Antibody Fv variants against a Bacteroidales DUF3836 protein

The target was a DUF3836 domain-containing protein from Bacteroidales, possibly a single domain of it. The site comprised several strands and an adjoining loop.

Target sequence: MKTKTLFSLLAILFFSANIFAGTPETITFTNVEQTEDGCVKEFIFCDKNTNAPLTKTTYVYDATNRMMEKATYEWMGEKGWTGVQKYKYTYNAENQPQTPTMIKWDKKSNDWAKK

Starting Fv: VH: QVQLVQSGAEVKKPGSSVKVSCKASGGTKILSLFSWVRQAPGQGLEWMGWIIPMAVAANYAQKFQGRVIITADESSNTAYMELNSLKSEDTAVYYCAKPSDGDIVIDGYTGTPAFAIWGQGTMVTVSS VL: DIVLTQTPLSLPVSLGDQASISCRSSQSLLHSNGNNYLHWYLQKPGQSPKLLIYKASNRASGVPDRFSGSGSGTDFTLKISRVEAEDLGVYFCSQTLQSSPYTFGAGTKLELK

Modelled complex:
């Protein structure tokens, strides 16, 4: 079950500058799914006045709360969500992230490019 | 063409902290990868760490782990390097550097492109 | 950590000479993708380093063709076919093979006799 939660964003990076002039006012909807294997968080950014979706970001964490994936999507109206890019992470023995693998969206398959 | 402009020179006392900024301009995304590299007077180059802001990931050289914090602010296209608990041997010119324009294609086992773009450097002097 | 050893540390030349600088790596820099993640920079006094050669043998944009890089694995060479005054300064090799750390050679000072 997903719980709708509103909260202020902390230090989250956005790509929204290319969509609207200036700083658009947004409202954020949050979904969190806890599992035995970790956590999935989803942040959906909507127009404050219309509640129309704009972008969303999903995060996948492992059981030790390390980020395993980060994916960014744009709302394309009738086409729904289209991926922009996804990062996948591994960690070295010092628990530092290694250089992430970046995956682009494949518009032909309407899915993440296979690696 | 991308330019990296760094904050001005600083004089610091031992035990204090310094935060150097690096602002990217010229139409490329700061979000690919930024590295910080320092050079003590008369000496060679020493890599300190990198940040990939869009991936929310940073990696530090072991020597600086625990003392260095590298951050970025996408809205201002600015990367930052903060070095804490300063010692006299931290006296150096601090550079920010990044690969050329375009997205970085990185997998977990491949290297990073060379640093084509460098800031002008920021002299940090640590003395009592 | 991957150690890069440059020789010589100082290289006196006359203008017009050919110059050759060696960089030896403690580990192979050849990736399974076929690339050597070894790069060359020039630093002139009071300036930031400038990229000359990337991935062992590729000239960066705007670098004259008198500069060439060669080598693979652990042994790499930078050559200048005819040294000009603007080529004087300190040459560093650098590697970016692994996620971290990135490392530099100690530098080779190219200077007039």
């Amino acid at each position: 079950m997903k719980t709708k939660t509103l909260f202020s964003l902390l230090a989250i990076l956005f790509f929204s500058a290319n969509i609207f002039a200036g700083t658009p006012e947004t409202i954020t909807f949050t979904n969190v799914e806890q599992t035995e294997d970790g956590c999935v968080k989803e942040f959906i950014f909507c127009d404050k006045n219309t509640n129309a979706p704009l972008t969303k970001t999903t995060y996948v964490y492992d059981a030790t709360n390390r980020m395993m994936e980060k994916a960014t999507y744009e709302w394309m109206g009738e086409k729904g969500w289209t991926g922009v890019q996804k990062y996948k992470y591994t960690y070295n023995a010092e628990n530092q992230p290694q250089t992430p693998t970046m995956i682009k969206w494949d518009k032909k398959s309407n899915d993440w490019a296979k690696k | 063409q991308v330019q990296l402009v760094q904050s001005g020179a600083e004089v610091k006392k031992p035990g204090s902290s310094v935060k150097v900024s690096c602002k990217a301009s010229g139409g490329t995304k700061i979000l690919s990868l930024f590295s910080w590299v320092r050079q003590a007077p008369g000496q060679g180059l020493e890599w300190m760490g990198w940040i990939i802001p869009m991936a929310v990931a940073a990696n530090y050289a072991q020597k600086f782990q625990g003392r260095v914090i590298i951050t970025a602010d996408e809205s201002s296209n600015t990367a930052y390097m903060e070095l804490n608990s300063l010692k006299s041997e931290d006296t150096a010119v601090y550079y920010c550097a990044k690969p050329s324009d375009g997205d970085i294609v990185i997998d977990g086992y491949t290297g990073t492109p060379a640093f084509a773009i460098w800031g002008q450097g920021t002299m940090v002097t640590v003395s009592s | 950590d991957i150690v890069l050893t440059q020789t010589p540390l100082s290289l006196p030349v006359s203008l017009g000479d050919q110059a050759s600088i060696s960089c030896r790596s403690s580990q192979s820099l050849l990736h399974s993708n076929g690339n050597n993640y070894l790069h060359w920079y020039l630093q002139k006094p009071g300036q930031s380093p400038k990229l000359l050669i990337y991935k062992a043998s590729n000239r960066a944009s705007g670098v004259p063709d008198r500069f060439s890089g060669s080598g693979s694995g652990t042994d790499f060479t930078l050559k200048i076919s005819r040294v000009e005054a603007e080529d004087l300064g300190v040459y560093f090799c650098s590697q970016t093979l692994q996620s971290s750390p990135y490392t530099f050679g100690a530098g080779t000072k190219l200077e007039l006799k």

Residues were numbered sequentially along each chain. All structures and binding effects were predicted by evaluating computer-modelled interfaces, and none was measured.

The first variant combined VH p.Ala55Phe and VL p.Ser99Asn. Ala55, in CDR-H2, lay against target Tyr87, Tyr89 and Pro100, while Ser99, in CDR-L3, touched target Gln98 and hydrogen-bonded to Thr99. For this variant, the interface was predicted to bind far worse than the starting design's. No reliable pose emerged, perhaps because either larger side chain crowded a close fit.

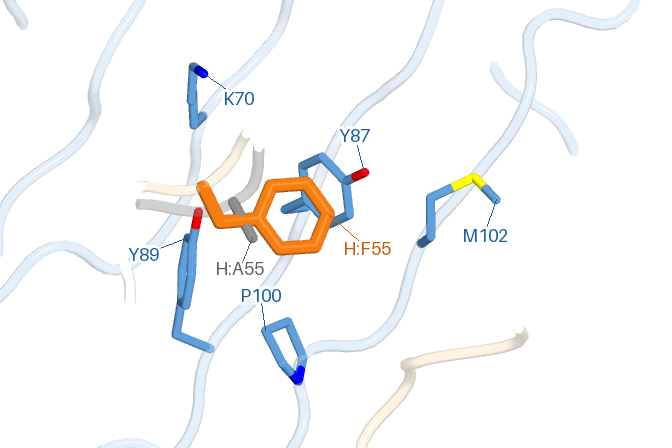
VH p.Ala55Phe overlaid on the earlier pose near target Tyr87, Tyr89 and Pro100, with the old side chain gray, the new one orange and target residues blue. Throughout, dashed lines are the polar contacts of just the one model drawn; the description keeps to bonds found in a majority of the models.

VH p.Leu31Ala and p.Pro53Thr replaced residues with no persistent target contact. Upon these substitutions, the modelled complex formed far less readily. Its placement was uncertain, and direct contacts did not explain the loss, although removing proline may have loosened CDR-H2.

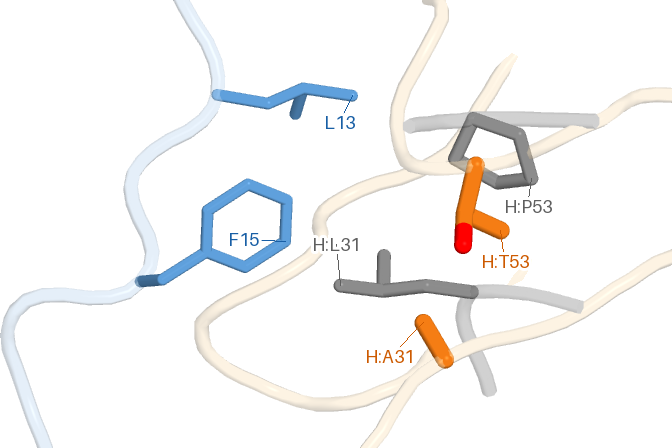
VH p.Leu31Ala and p.Pro53Thr overlaid on the earlier pose, with target Leu13 and Phe15.

VH p.Met54Gln and p.Ala55Leu were evaluated together. Met54 rested on target Tyr87, its backbone bonded to target Lys70, and Ala55 sat against both tyrosines. The result was predicted to be a much looser binder than the running best, without a dependable pose. Glutamine may have suited the aromatic surface poorly, and leucine, like phenylalanine, may have been too bulky.

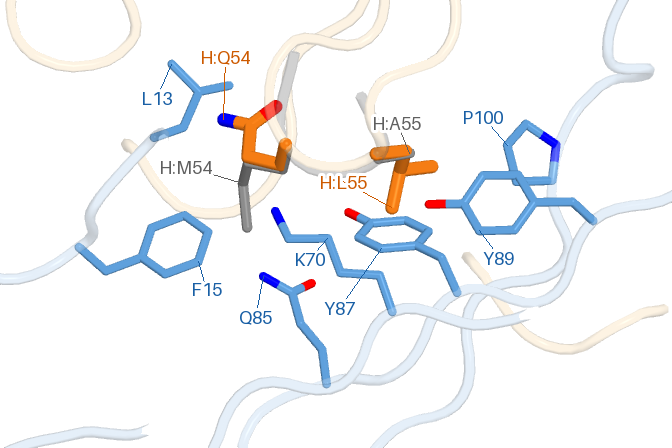
VH p.Met54Gln and p.Ala55Leu overlaid on the earlier pose, with target Lys70, Tyr87, Tyr89 and Pro100.

VH p.Trp50Gln and VL p.Ser99Gln changed two residues that lay against target Gln98 and Thr99. With these, computed binding came out far weaker than for the running best. The Fv could not be placed reliably, plausibly because it lost both a broad ring surface and a short hydroxyl side chain.

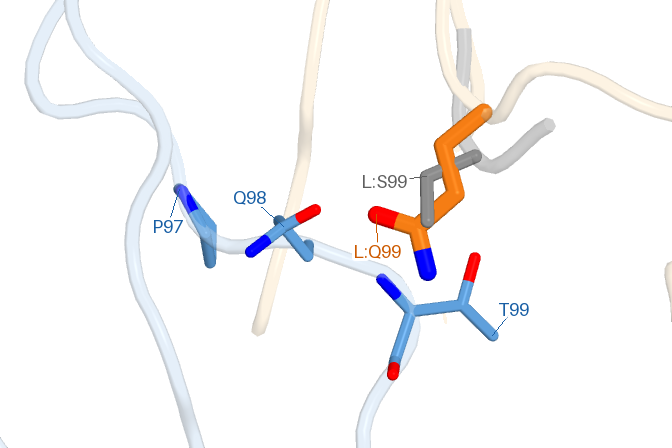
VL p.Ser99Gln overlaid on the earlier pose, with target Pro97, Gln98 and Thr99.

VH p.Asn59Tyr was paired with VH p.Asp107Asn. Asn59 contacted target Gln96 and bonded to the target Pro97 backbone, while Asp107, in CDR-H3, grazed target residues 99 to 101. This variant probably bound much less strongly, according to the prediction. Its pose was unresolved, and tyrosine seemed unlikely to reproduce asparagine's short-reach hydrogen bond.

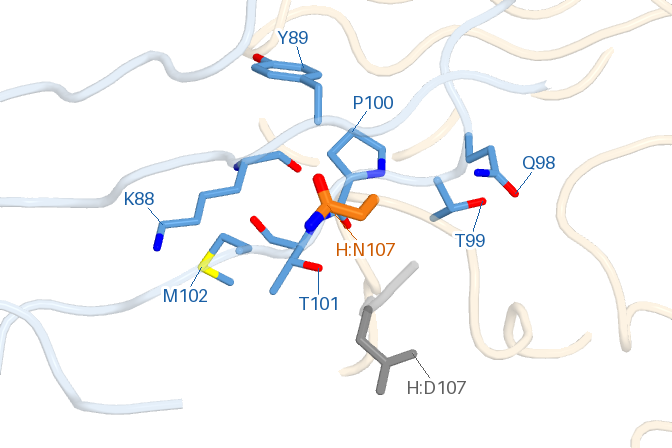
VH p.Asp107Asn overlaid on the earlier pose, with target Thr99, Pro100 and Thr101.

VH p.Asp103Ser removed a charge with no steady target partner, and VH p.Asp107Glu lengthened the lightly touching aspartate. For this variant, the modelled interface bound far worse. No trustworthy pose was found, and the sparse original contacts offered no explanation.

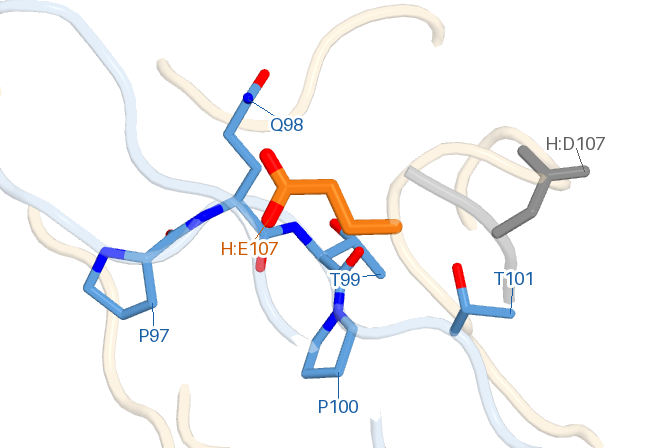
VH p.Asp107Glu overlaid on the earlier pose, with target Thr99, Pro100 and Thr101.

VH p.Gly108Ser and p.Tyr109Arg altered neighbours in CDR-H3. Gly108 skimmed target Thr99 and Thr101, and Tyr109 had no lasting contact. Upon these substitutions, the complex was predicted to form far more readily, and the variant became the running best. Ser108 paired its backbone with target Pro100 and hydrogen-bonded to target Thr101. Arg109 lay against that threonine and bonded to the target Met102 backbone. The added polar bonds, and perhaps the loss of glycine's flexibility, likely anchored the loop, though neither substitution was tested alone.

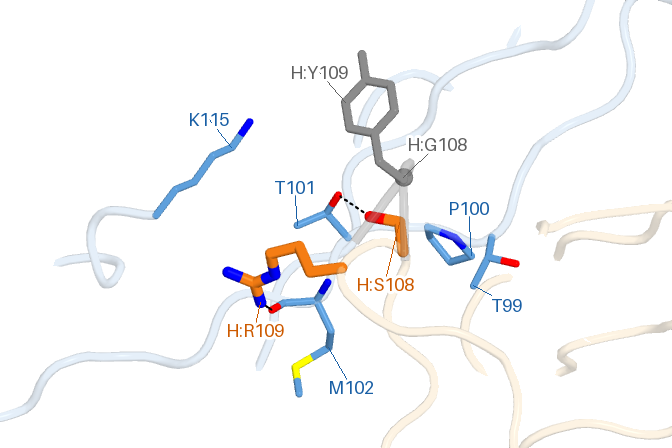
VH p.Gly108Ser and p.Tyr109Arg, with target Thr99, Pro100, Thr101, Met102 and Lys115.

VH p.Ile104Leu and p.Ile106Leu were evaluated on that background. Ile104 made no regular contact, and Ile106 now only brushed target Thr99, Pro100 and Met102. The result was a tighter predicted binder and replaced the running best. Leu104 stayed clear, whereas Leu106 reached target Tyr87 and paired its backbone with target Met102. VH Leu31 gained contact with target Met102, and VH Ala55 and Asp107 with target Pro100, while VH Val56 and Gln65 lost some interactions. Leucine branches farther from the backbone than isoleucine, which may have let it reach the ring.

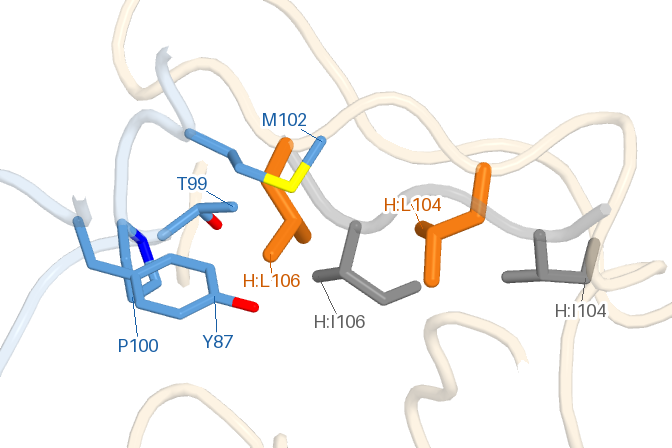
VH p.Ile104Leu and p.Ile106Leu, with target Tyr87, Thr99, Pro100 and Met102.

VH p.Thr28Ser and p.Thr110Leu replaced two threonines without consistent target contacts. With these, predicted binding came out about equal to the running best, which was retained. Neither new residue engaged the target, which probably explained the tolerance, although VH Leu31 lost its contact with target Met102.

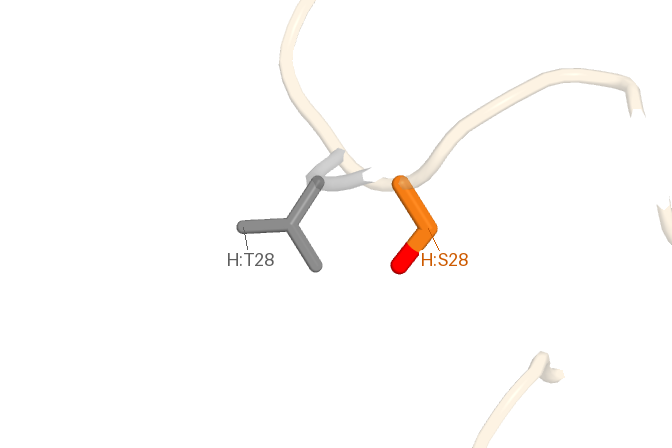
VH p.Thr28Ser, with no target residue near enough to draw.

VH p.Ile52Met and p.Asn59Gln changed the residue resting on target Pro100 and the one bonded to the target Pro97 backbone. By the model, this variant probably bound much less strongly. It had no settled pose. Both replacements were longer and more flexible, and glutamine, like tyrosine, may have overshot asparagine's partner.

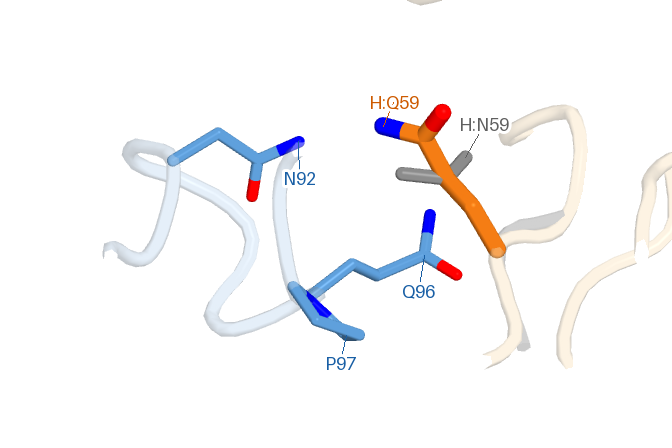
VH p.Asn59Gln overlaid on the earlier pose, with target Asn92, Gln96 and Pro97.

VH p.Ala58Tyr accompanied VH p.Ser108Gln. Ala58 lightly touched target Gln96 and Pro97, and Ser108 now hydrogen-bonded to target Thr99 and Thr101. For this variant, the interface was computed to bind far worse. No credible pose remained, possibly because the larger residues disrupted the close approach these bonds required.

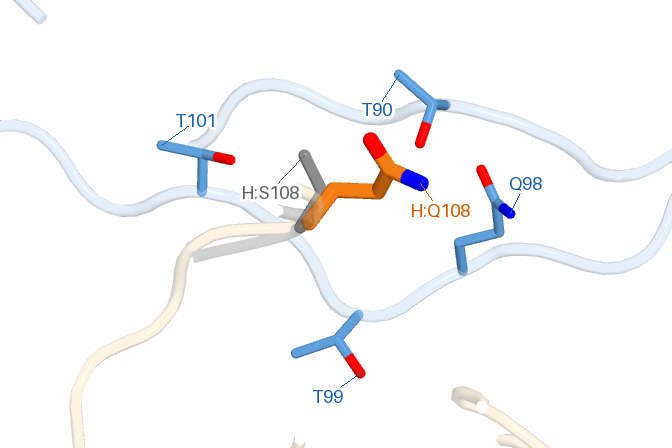
VH p.Ser108Gln, with target Gln98, Thr99 and Thr101.

VH p.Val56Ile enlarged a residue against target Lys70, and VH p.Leu106Ile reverted the one against target Tyr87. Upon these substitutions, the modelled complex formed less readily. Ile56 kept its lysine contact, and Ile106 kept its backbone bond to target Met102 but moved from Tyr87 to Pro100. VH Leu31 and Ala55 each lost a contact, and VH Ser108 switched backbone partners from target Thr99 to Pro100. This again suggested that leucine fitted position 106 better, though an effect of Ile56 could not be excluded.

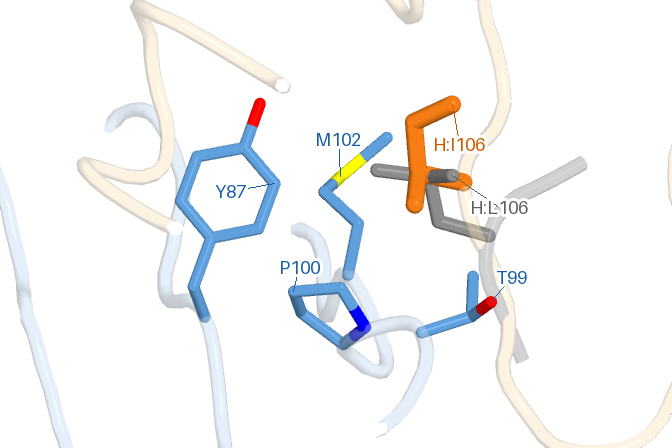
VH p.Leu106Ile, with target Tyr87, Thr99, Pro100 and Met102.

VH p.Ala57Met and p.Thr112Val were evaluated next. Ala57 sat against target Pro97, and Thr112 grazed target Thr99. The result was predicted to be a far looser binder than the running best. Its pose was indeterminate, and methionine may have needed more room than the proline allowed.

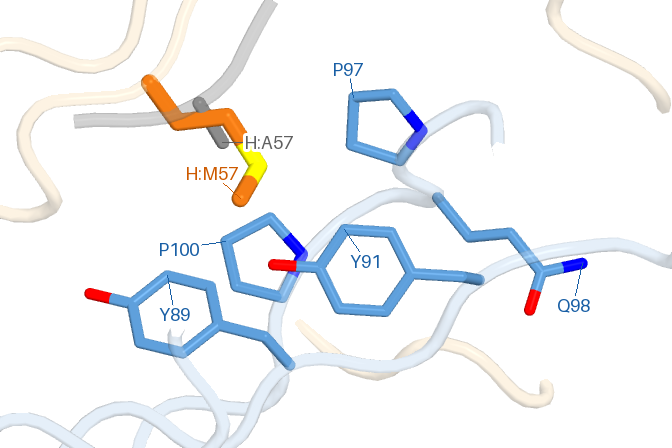
VH p.Ala57Met, with target Tyr89, Pro97 and Pro100.

VH p.Ala57Val enlarged the same alanine, while VL p.Ser99Gly removed the hydroxyl bonded to target Thr99. With these, computed binding came out far weaker than for the running best. Val57 touched target Tyr89, Pro97 and Pro100, but Gly99 made no stable contact. VH Ala55 lost target Pro100, and VH Asn59 and Gln65 no longer lay against target Gln96. The added packing apparently failed to offset the missing hydrogen bonds, or itself displaced CDR-H2.

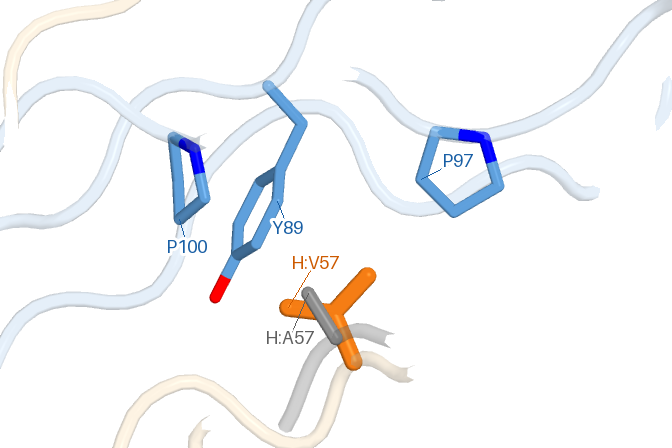
VH p.Ala57Val, with target Tyr89, Pro97 and Pro100.

The best design overall carried VH p.Ile104Leu, p.Ile106Leu, p.Gly108Ser and p.Tyr109Arg. It was predicted to bind far better than the start, with moderate confidence in its interface.

Final Fv: VH: QVQLVQSGAEVKKPGSSVKVSCKASGGTKILSLFSWVRQAPGQGLEWMGWIIPMAVAANYAQKFQGRVIITADESSNTAYMELNSLKSEDTAVYYCAKPSDGDLVLDSRTGTPAFAIWGQGTMVTVSS VL: DIVLTQTPLSLPVSLGDQASISCRSSQSLLHSNGNNYLHWYLQKPGQSPKLLIYKASNRASGVPDRFSGSGSGTDFTLKISRVEAEDLGVYFCSQTLQSSPYTFGAGTKLELK

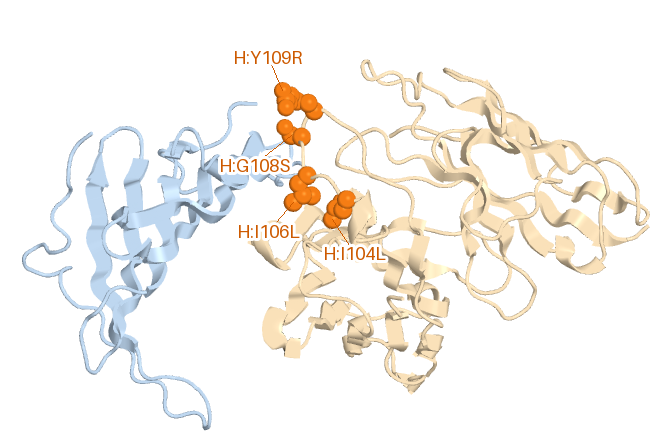
The final complex, with the target pale blue, the Fv pale orange and side chains differing from the start as orange spheres.

Substitutions were always paired, so preferences at single positions remained inferences. The predictions favored a CDR-H3 hydrogen-bonded along target Thr99 to Met102, with VH Leu106 against target Tyr87, VH Asp107 supplying a backbone bond and VH Ser108 offering a small hydroxyl to target Thr101. VH Arg109 was less certain, since it ended up near the like charge of target Lys115.

Around the target's tyrosines and prolines, the predictions favored nonpolar VH Ile52 and Met54 and small alanines at VH 55 and 57. Along target Gln96 to Thr99, they favored the broad ring of VH Trp50 and short hydrogen-bonding side chains at VH Asn59 and VL Ser99. They argued against adding bulk at VH 55, 57, 59 or 108, removing the VL Ser99 hydroxyl, or assuming that a loop residue without target contacts was free to change.